Q: What is the target, and where does the binder sit?

A: It is a hypervirulence associated protein TUDOR domain-containing protein from leotiomyceta, possibly just one domain of it. The binder, an antibody Fv, covers several loops and neighbouring strands. Every structure and outcome here is computed, not measured.

Q: The target sequence is: MPQYKEGQNVRYKPVGGPDSNTPESTGCIMSVLTEPGTQAGRNVDASESRPRYEIENQNTGKTTTIYEENILGTV

The starting design is: VH: QVQLPESGPRLVKPSETLSLTCSVSGEDISSSDFEVTWIRQHPGKGLEWIGNIFTTGFPNYSPSLKTRLTISIDTSKNQFYLRLNSATAADTAVYYCARHSEEDDEEEAEVAGTVVWGQGTTVTVSS VL: DIVMTQSPLSLPVTPGEPASISCRSSQSHLYSNSDLTPDWYLQKPGQSPQLLIYLTSDRASGVPDRFSGSGSGTYFTLKISRVEAEDVGVYYCMQASQLTATFGQGTKVEIK

Co-folded model of the target and the binder:
């Protein structure tokens, strides 16, 4: 079950994993996938147990796609 | 640094199976968010998307090749595979594997997209 | 599936001059109703393709700023503000959709 939904502002790590040295980013969830599909111009795998989020970075406007584990919380 | 060398027989006889391996180095595919894409290029022609596979073992195929195509993964060997049954001369091409990734853009403190391609391997289907 | 049609297919250029390549899609949105966001690749002679632009307009790491991408809906453009001799090769647009992907036919850029 996805923990987050479209429109929420979140803190997240765009690459690396939650424990990586990648700096935190803040952005808005643009879509949530619970089955395989296309996000951020890429084909991605997703499921109910491992949902995937398309996020637009609030500072740069760049879009990425990550699994829920890379989302650190709401803002 | 991630590298994706392709390998397999350079010559395949008509009606036989074309089999290729994409070996991943510099990254463990079992522990990452990973998709490998197979692309081919016929002599003097453009790029043709063939199919992909996710690390979960879920493949997707070009509709034009779907009936002959199998793409698979062996995470213990860090390898992806392409099998194309019933080869014909029309399957003669350079075959690439490629992987999307994103990396820190240290210059701008943000994420930059990138795609890593193998060097390509030429397969000729001929008697 | 989405068809990507490039124009022109052959583009002879003079170094120092601008160049423009277009890519037109058969539909304006993905099945999910998301916008199209094609990528652009360059294949230099004898090399594997390399990513130039992703998500319509974002330059990949290490790509010079003379390359720019733009567009929306069904029409997308790659521009080179000042062509250099090293820019020769075949340019492709590509769009992922419904777990598959489609390349355009390619545009061959060469010095005339």
């Amino acid at each position: 079950m996805p923990q987050y939904k479209e429109g929420q502002n979140v803190r997240y790590k765009p690459v690396g994993g939650p424990d990586s040295n990648t700096p935190e980013s803040t952005g808005c969830i643009m879509s949530v996938l619970t089955e395989p599909g296309t996000q951020a111009g890429r084909n991605v795998d997703a499921s109910e147990s491992r949902p995937r989020y398309e996020i637009e970075n609030q500072n740069t406007g760049k879009t990425t796609t990550i699994y829920e584990e890379n989302i650190l919380g709401t803002v | 640094q991630v590298q994706l060398p392709e390998s397999g027989p350079r010559l395949v006889k008509p009606s036989e199976t074309l089999s290729l391996t994409c070996s991943v180095s510099g990254e463990d595919i079992s522990s990452s968010d990973f998709e490998v894409t197979w692309i081919r290029q016929h002599p003097g022609k453009g790029l043709e998307w063939i199919g992909n596979i996710f690390t979960t073992g879920f493949p997707n195929y070009s509709p034009s090749l779907k009936t002959r195509l199998t793409i698979s993964i062996d995470t213990s060997k860090n390898q992806f595979y392409l099998r194309l049954n019933s080869a014909t001369a029309a399957d003669t091409a350079v075959y690439y594997c490629a992987r999307h990734s994103e990396e820190d853009d240290e210059e701008e403190a943000e994420v930059a997209g990138t795609v890593v391609w193998g060097q390509g391997t030429t397969v000729t289907v001929s008697s | 599936d989405i068809v990507m049609t490039q124009s022109p297919l052959s583009l002879p250029v003079t170094p120092g001059e601008p160049a423009s390549i277009s890519c037109r899609s058969s539909q304006s949105h993905l099945y999910s109703n998301s916008d199209l966001t094609p990528d652009w690749y360059l294949q230099k002679p004898g090399q594997s393709p390399q990513l130039l632009i992703y998500l319509t307009s974002d330059r990949a790491s290490g790509v010079p700023d003379r390359f720019s991408g733009s567009g929306s809906g069904t029409y997308f453009t790659l521009k080179i503000s000042r062509v250099e001799a090293e820019d020769v090769g075949v340019y492709y647009c590509m769009q992922a959709s419904q777990l598959t992907a489609t390349f355009g036919q390619g545009t061959k850029v060469e010095i005339k």

How are residues named?

A: Numbering is sequential along each chain, not by an antibody scheme. Binder residues carry VH or VL; all others are the target's.

Q: VL Leu99, in CDR-L3, rests against Pro36, Gly37 and Asn43, with a backbone hydrogen bond to Asn43. Would changing it to His raise or lower predicted binding?

A: Lower it, most likely by a lot. No reliable pose emerges. This patch may suit an aliphatic side chain better than a polar ring.

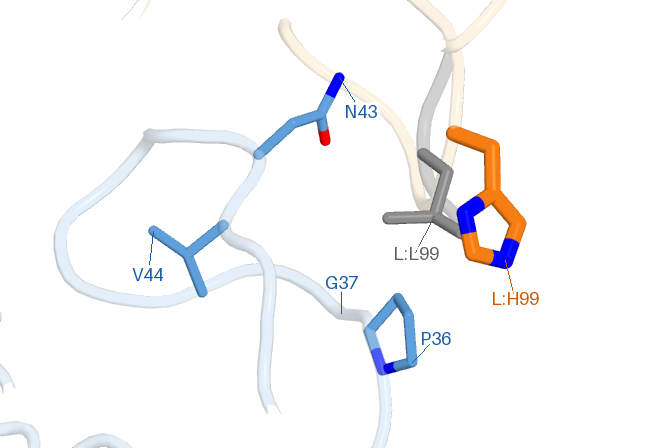
VL Leu99 to His near Pro36, Gly37 and Asn43, with the old side chain gray, the new one orange and target residues blue. Only one of the repeated predictions is pictured each time, with dashes for its possible hydrogen bonds; only those that persist from model to model count as bonds in the text.

Q: VH Asp33 forms a salt bridge with Arg52 and touches Tyr67, while VL Gln98 grazes Thr38 and Asn43. Give me a call on VH Asp33 to Asn, VL Gln98 to Val and VL Leu99 to Ile: keep, cut, or indifferent?

A: Cut; predicted binding worsens sharply, and the pose is uncertain. Lost charge or altered packing could be responsible, but the changes cannot be separated.

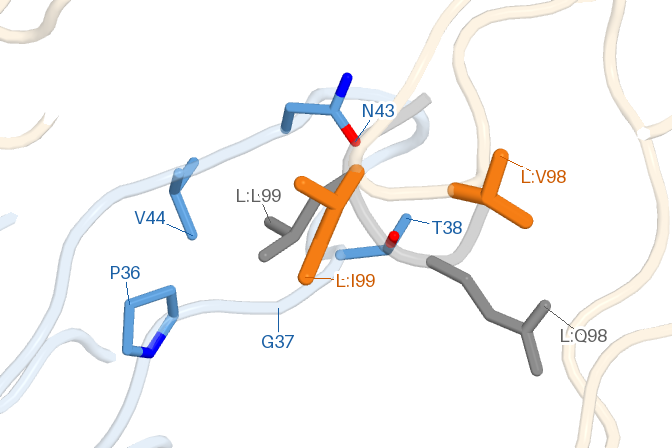
VL Leu99 to Ile and VL Gln98 to Val near Pro36, Thr38 and Asn43.

Q: VH Glu35 brushes Asn43; VH Glu102 pairs with Arg42 and hydrogen-bonds to Thr64. True or false: VH Glu35 to Tyr with VH Glu102 to Thr weakens predicted binding.

A: True. In a shifted pose, the tyrosine meets Asn43 and the threonine makes a backbone hydrogen bond to Arg52. Losing the Arg42 salt bridge and some CDR-H3 packing probably outweighs the gains.

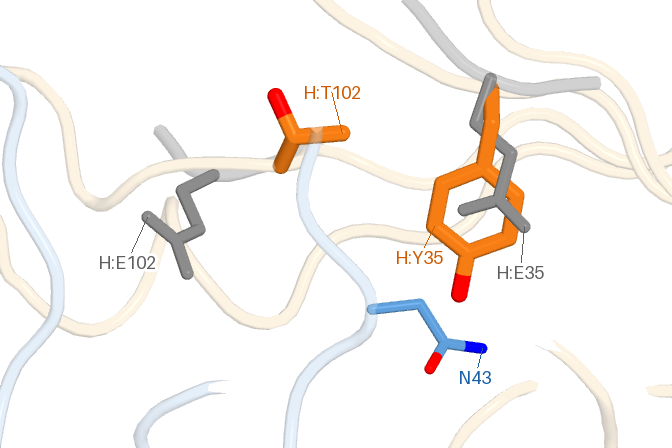
VH Glu102 to Thr and VH Glu35 to Tyr, shown with Asn43.

Q: VH Thr56, in CDR-H2, hydrogen-bonds to Asp45. Does changing it to Ser disrupt modelled association?

A: No, predicted association improves, making this the running best. Serine keeps the same bond with one methyl group less, so the contacts don't explain the gain.

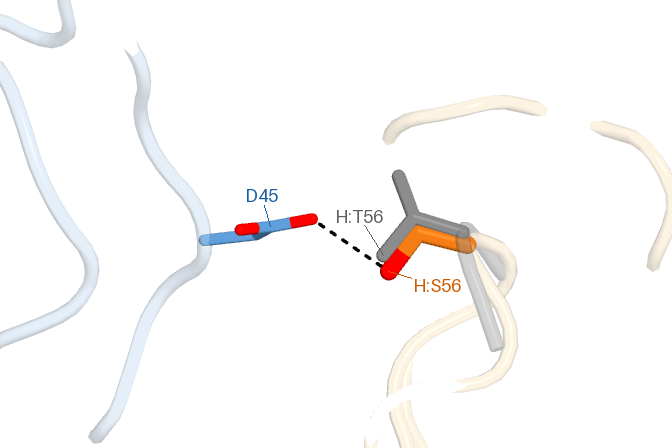
VH Thr56 to Ser beside Asp45.

Q: VH Val111, in CDR-H3, lies against Pro14 and Val15. Relative to the running best, would changing it to Leu raise or lower predicted binding?

A: Lower it, most likely. Leucine finds no lasting contact, and the binder shifts, losing interactions with Arg42 and Ala40. The longer side chain may fit this patch poorly.

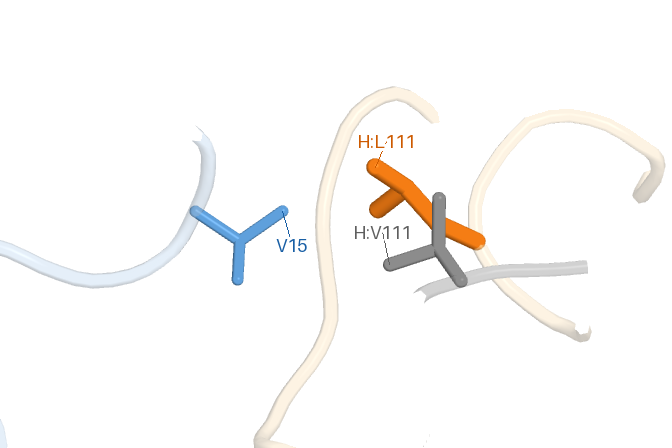
VH Val111 to Leu near Val15.

Q: VL Leu55 touches Ala40 and Thr63, while VL Leu30 has no stable contact. What is your call on VL Leu55 to Pro, VL Leu30 to Phe and VH Val111 to Thr?

A: Indifferent; predicted binding is about flat, so the running best stays. The pose moves, and of the new residues only proline holds a contact, with Gly41. New salt bridges, VH Glu102 with Arg52 and VL Asp58 with Lys62, may offset lost packing.

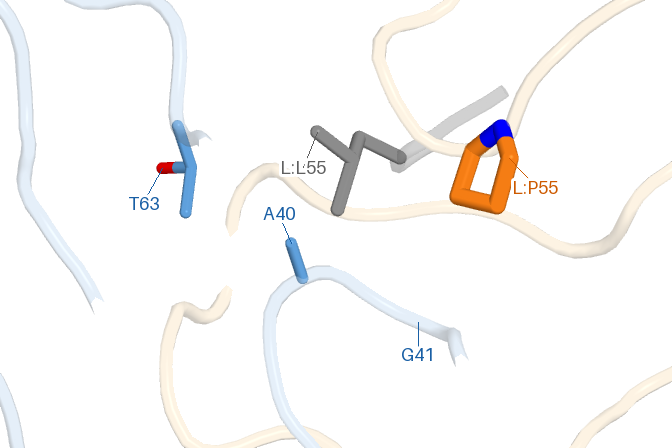
VL Leu55 to Pro near Ala40, Gly41 and Thr63.

Q: VH Ser56 hydrogen-bonds to Asp45. True or false: changing it to Lys loosens predicted binding.

A: True, by a wide margin, and no dependable pose remains. A positive charge near Asp45 apparently does not guarantee a substitute for the hydroxyl's bond.

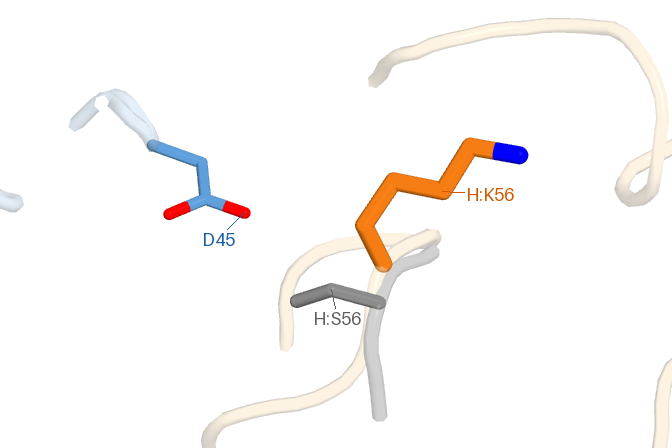
VH Ser56 to Lys beside Asp45.

Q: VH Glu108 leans on Thr60. Is changing it to Lys expected to disrupt association?

A: Yes, modelled association weakens. Lysine has no settled partner, and the pose shifts: VH Asp33 trades Arg52 for Arg50, and VH Glu102 trades Arg42 for Arg52. Reversing a charge may alter how this acidic loop meets the target's basic residues.

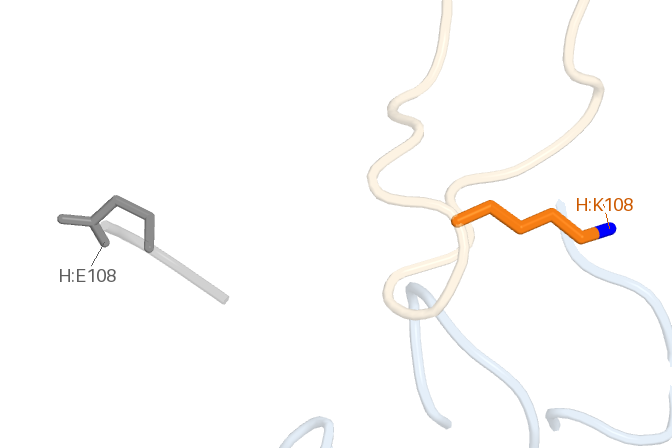
VH Glu108 to Lys, with no target residue close enough to draw.

Q: VH Phe54 lies across Asn43, Val44 and Asp45. Would changing it to Met raise or lower expected binding?

A: Lower it greatly, in the prediction. Methionine keeps only Val44, and VH His100 loses its contact with Arg42. A flat ring probably covers this stretch better than a flexible chain.

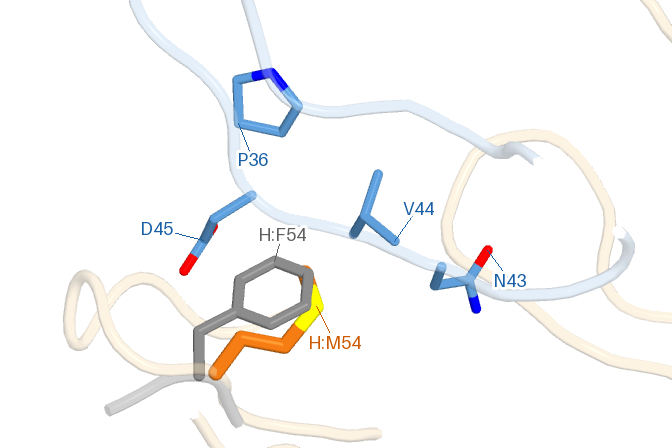
VH Phe54 to Met near Asn43, Val44 and Asp45.

Q: VH His100 and VH Glu102 both engage Arg42, and VL Asp39 skims Gly41. Keep, cut, or indifferent: VH His100 to Ile, VH Glu102 to Leu and VL Asp39 to Leu?

A: Cut; computed binding is far worse, with no trustworthy pose. Leucine cannot form the Arg42 salt bridge, a plausible cause, though any of the three could contribute.

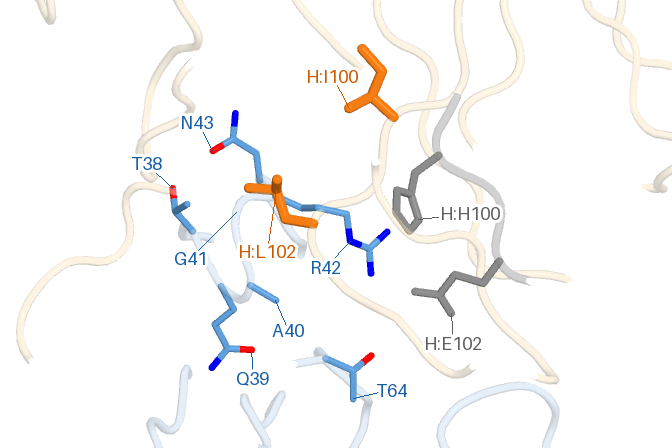
VH Glu102 to Leu and VH His100 to Ile around Gly41, Arg42 and Thr64.

Q: VH Asp33, in CDR-H1, pairs with Arg52. True or false: changing it to Glu gives a variant predicted to bind less tightly.

A: True. Glutamate pairs with Arg50 instead and touches Tyr67, while VH His100 comes off Arg42. The charge is unchanged, so reach seems to matter.

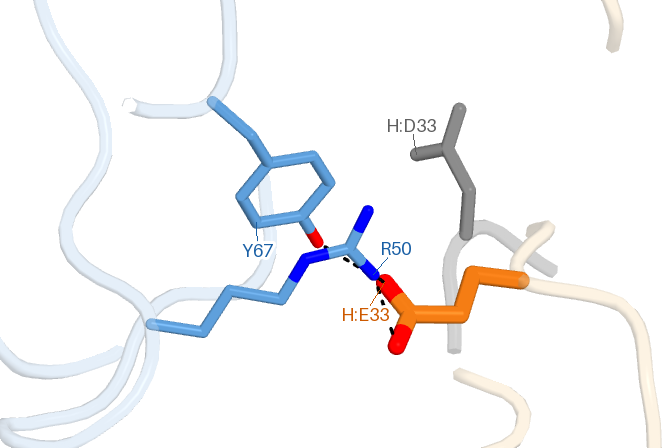
VH Asp33 to Glu near Arg50 and Tyr67.

Q: Does changing VH Ser56, Asp45's hydrogen-bond partner, to Asp disrupt modelled association?

A: Yes, severely in the prediction, which cannot place the binder reliably. Two neighbouring carboxylates would probably repel.

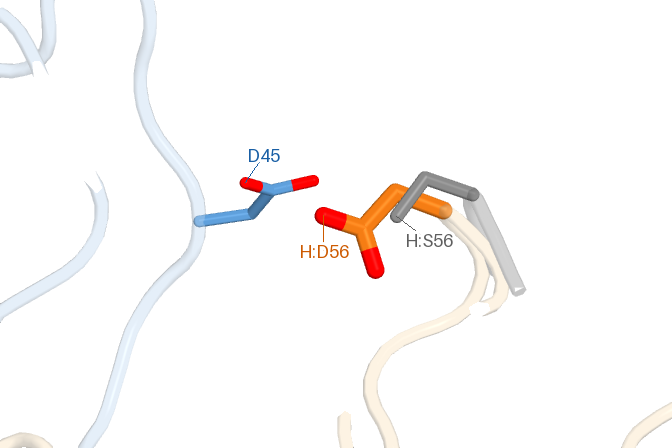
VH Ser56 to Asp beside Asp45.

Q: VH Ser32 has no regular target contact. Would VH Ser32 to Thr, with VH Ser56 to Asn opposite Asp45, raise or lower computed binding?

A: Most likely lower it steeply; no convincing pose appears. An amide may not reproduce the hydroxyl's bonding geometry, but its effect is not isolated.

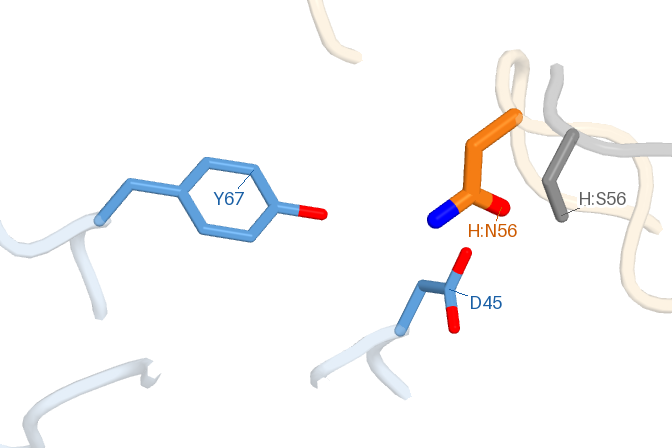
VH Ser56 to Asn near Asp45 and Tyr67.

Q: VL Ser34 lacks a stable contact, and VL Ala96 only just reaches Thr38, Gly41, Arg42 and Asn43. Your call on VL Ser34 to Arg with VL Ala96 to Val?

A: Keep; predicted binding improves, and both join the running best. Arginine forms a salt bridge with Glu54, while valine's extra bulk settles against Gly41, Arg42 and Asn43. Either or both could supply the gain.

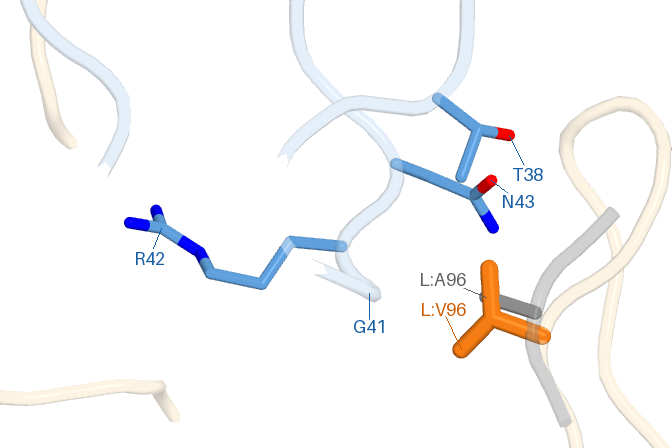
VL Ala96 to Val near Gly41, Arg42 and Asn43.

Q: VH Glu110 touches Thr60 and Lys62, hydrogen-bonding to Thr60. True or false: changing it to Asp weakens predicted binding.

A: False; it is predicted to bind more tightly and becomes the running best. Aspartate keeps those contacts and adds Asn57, to which VH Ala109 gains a backbone hydrogen bond. The shorter side chain may draw the loop closer.

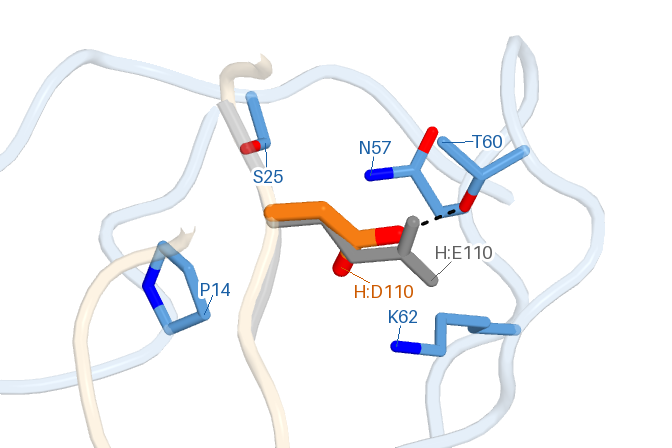
VH Glu110 to Asp near Asn57, Thr60 and Lys62.

Q: VH Phe58 sits against Pro36, and VH Ser56 still bonds to Asp45. Is VH Ser56 to Arg with VH Phe58 to Tyr expected to disrupt association?

A: No, modelled association is about the same, and neither is carried forward. Arginine pairs with Asp45, tyrosine keeps Pro36, and VH Asp105 gains a salt bridge with Lys62. Arginine's forked tip may suit Asp45 better than lysine's amine, though the surrounding design also differs from that trial.

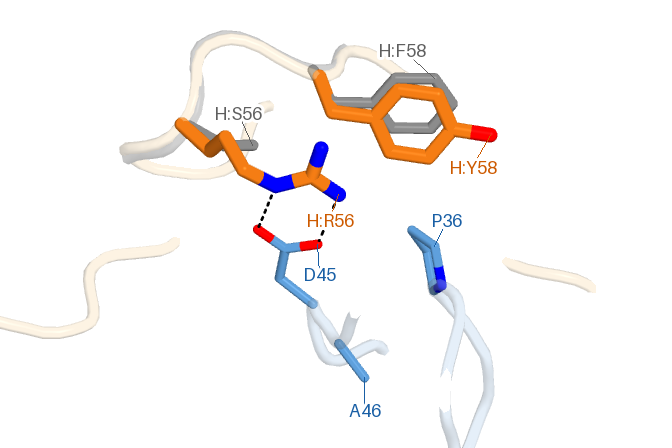
VH Ser56 to Arg and VH Phe58 to Tyr near Pro36, Asp45 and Ala46.

Q: VH Phe58 contacts Pro36, VH His100 contacts Arg42, and VH Asp104 grazes Val15, Thr22 and Pro23. Would VH Phe58 to Arg, VH His100 to Pro and VH Asp104 to Tyr raise or lower predicted binding?

A: Raise it, most likely; all three enter the running best. Arginine keeps Pro36, pairs with Asp45 and hydrogen-bonds to the Ala46 backbone. Tyrosine lies against Pro14, Thr22 and Pro23, and aromatic rings often favor prolines. The new proline scarcely reaches Arg42, VH Ala109 loses its bonds to Ser25 and Asn57, and VH Val111 leaves Pro14. The gains presumably outweigh these losses, but no single change can be credited.

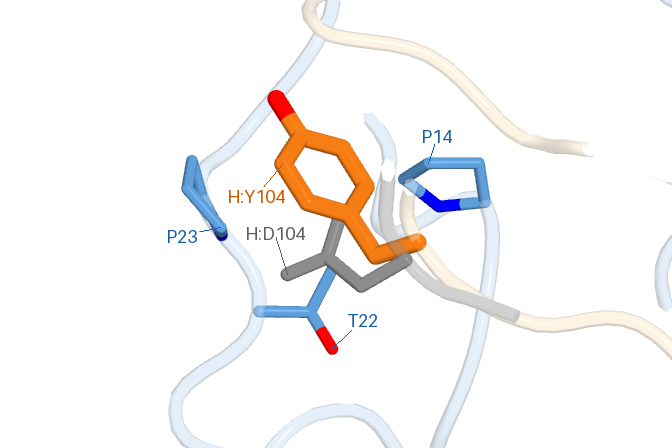
VH Asp104 to Tyr near Pro14, Thr22 and Pro23.

Q: Which design is best overall?

A: That one, with a confidently modelled interface and far better predicted binding than the start. It carries VH Ser56, VH Arg58, VH Pro100, VH Tyr104, VH Asp110, VL Arg34 and VL Val96.

Its sequence is: VH: QVQLPESGPRLVKPSETLSLTCSVSGEDISSSDFEVTWIRQHPGKGLEWIGNIFTSGRPNYSPSLKTRLTISIDTSKNQFYLRLNSATAADTAVYYCARPSEEYDEEEADVAGTVVWGQGTTVTVSS VL: DIVMTQSPLSLPVTPGEPASISCRSSQSHLYSNRDLTPDWYLQKPGQSPQLLIYLTSDRASGVPDRFSGSGSGTYFTLKISRVEAEDVGVYYCMQVSQLTATFGQGTKVEIK

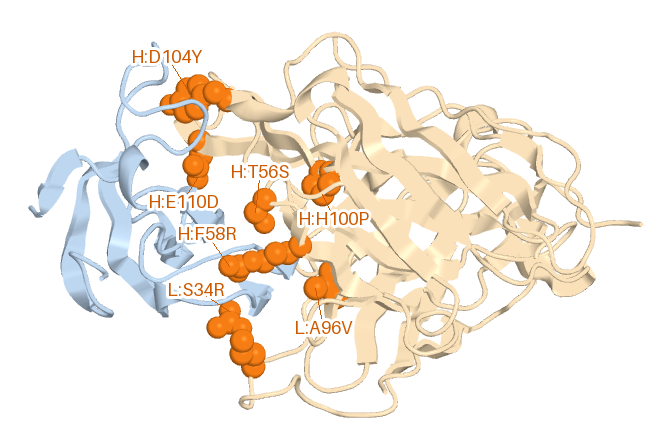
The whole final complex, target pale blue and binder pale orange, with side chains that differ from the start as orange spheres.

Q: What does this target want from a binder?

A: The predictions favor close packing along its stretch from Pro36 to Asp45, using an aromatic ring at VH Phe54 and aliphatic side chains at VL Leu99 and VL Val96. They also favor a small hydroxyl at VH Ser56 for Asp45, and acids of suitable length: VH Asp33 for Arg52, VH Glu102 for Arg42, and VH Asp110 beside Asn57, Thr60 and Lys62.

VH Arg58 and VL Arg34 meet the target's acids, and VH Tyr104 covers its proline patch, though these, like VL Val96, are supported only in combination.

The predictions argue against Met at VH 54, His at VL 99, Lys or Asp at VH 56 and Lys at VH 108. Even conservative lengthening is disfavored at VH Asp33 and VH Val111, so match reach as well as chemistry.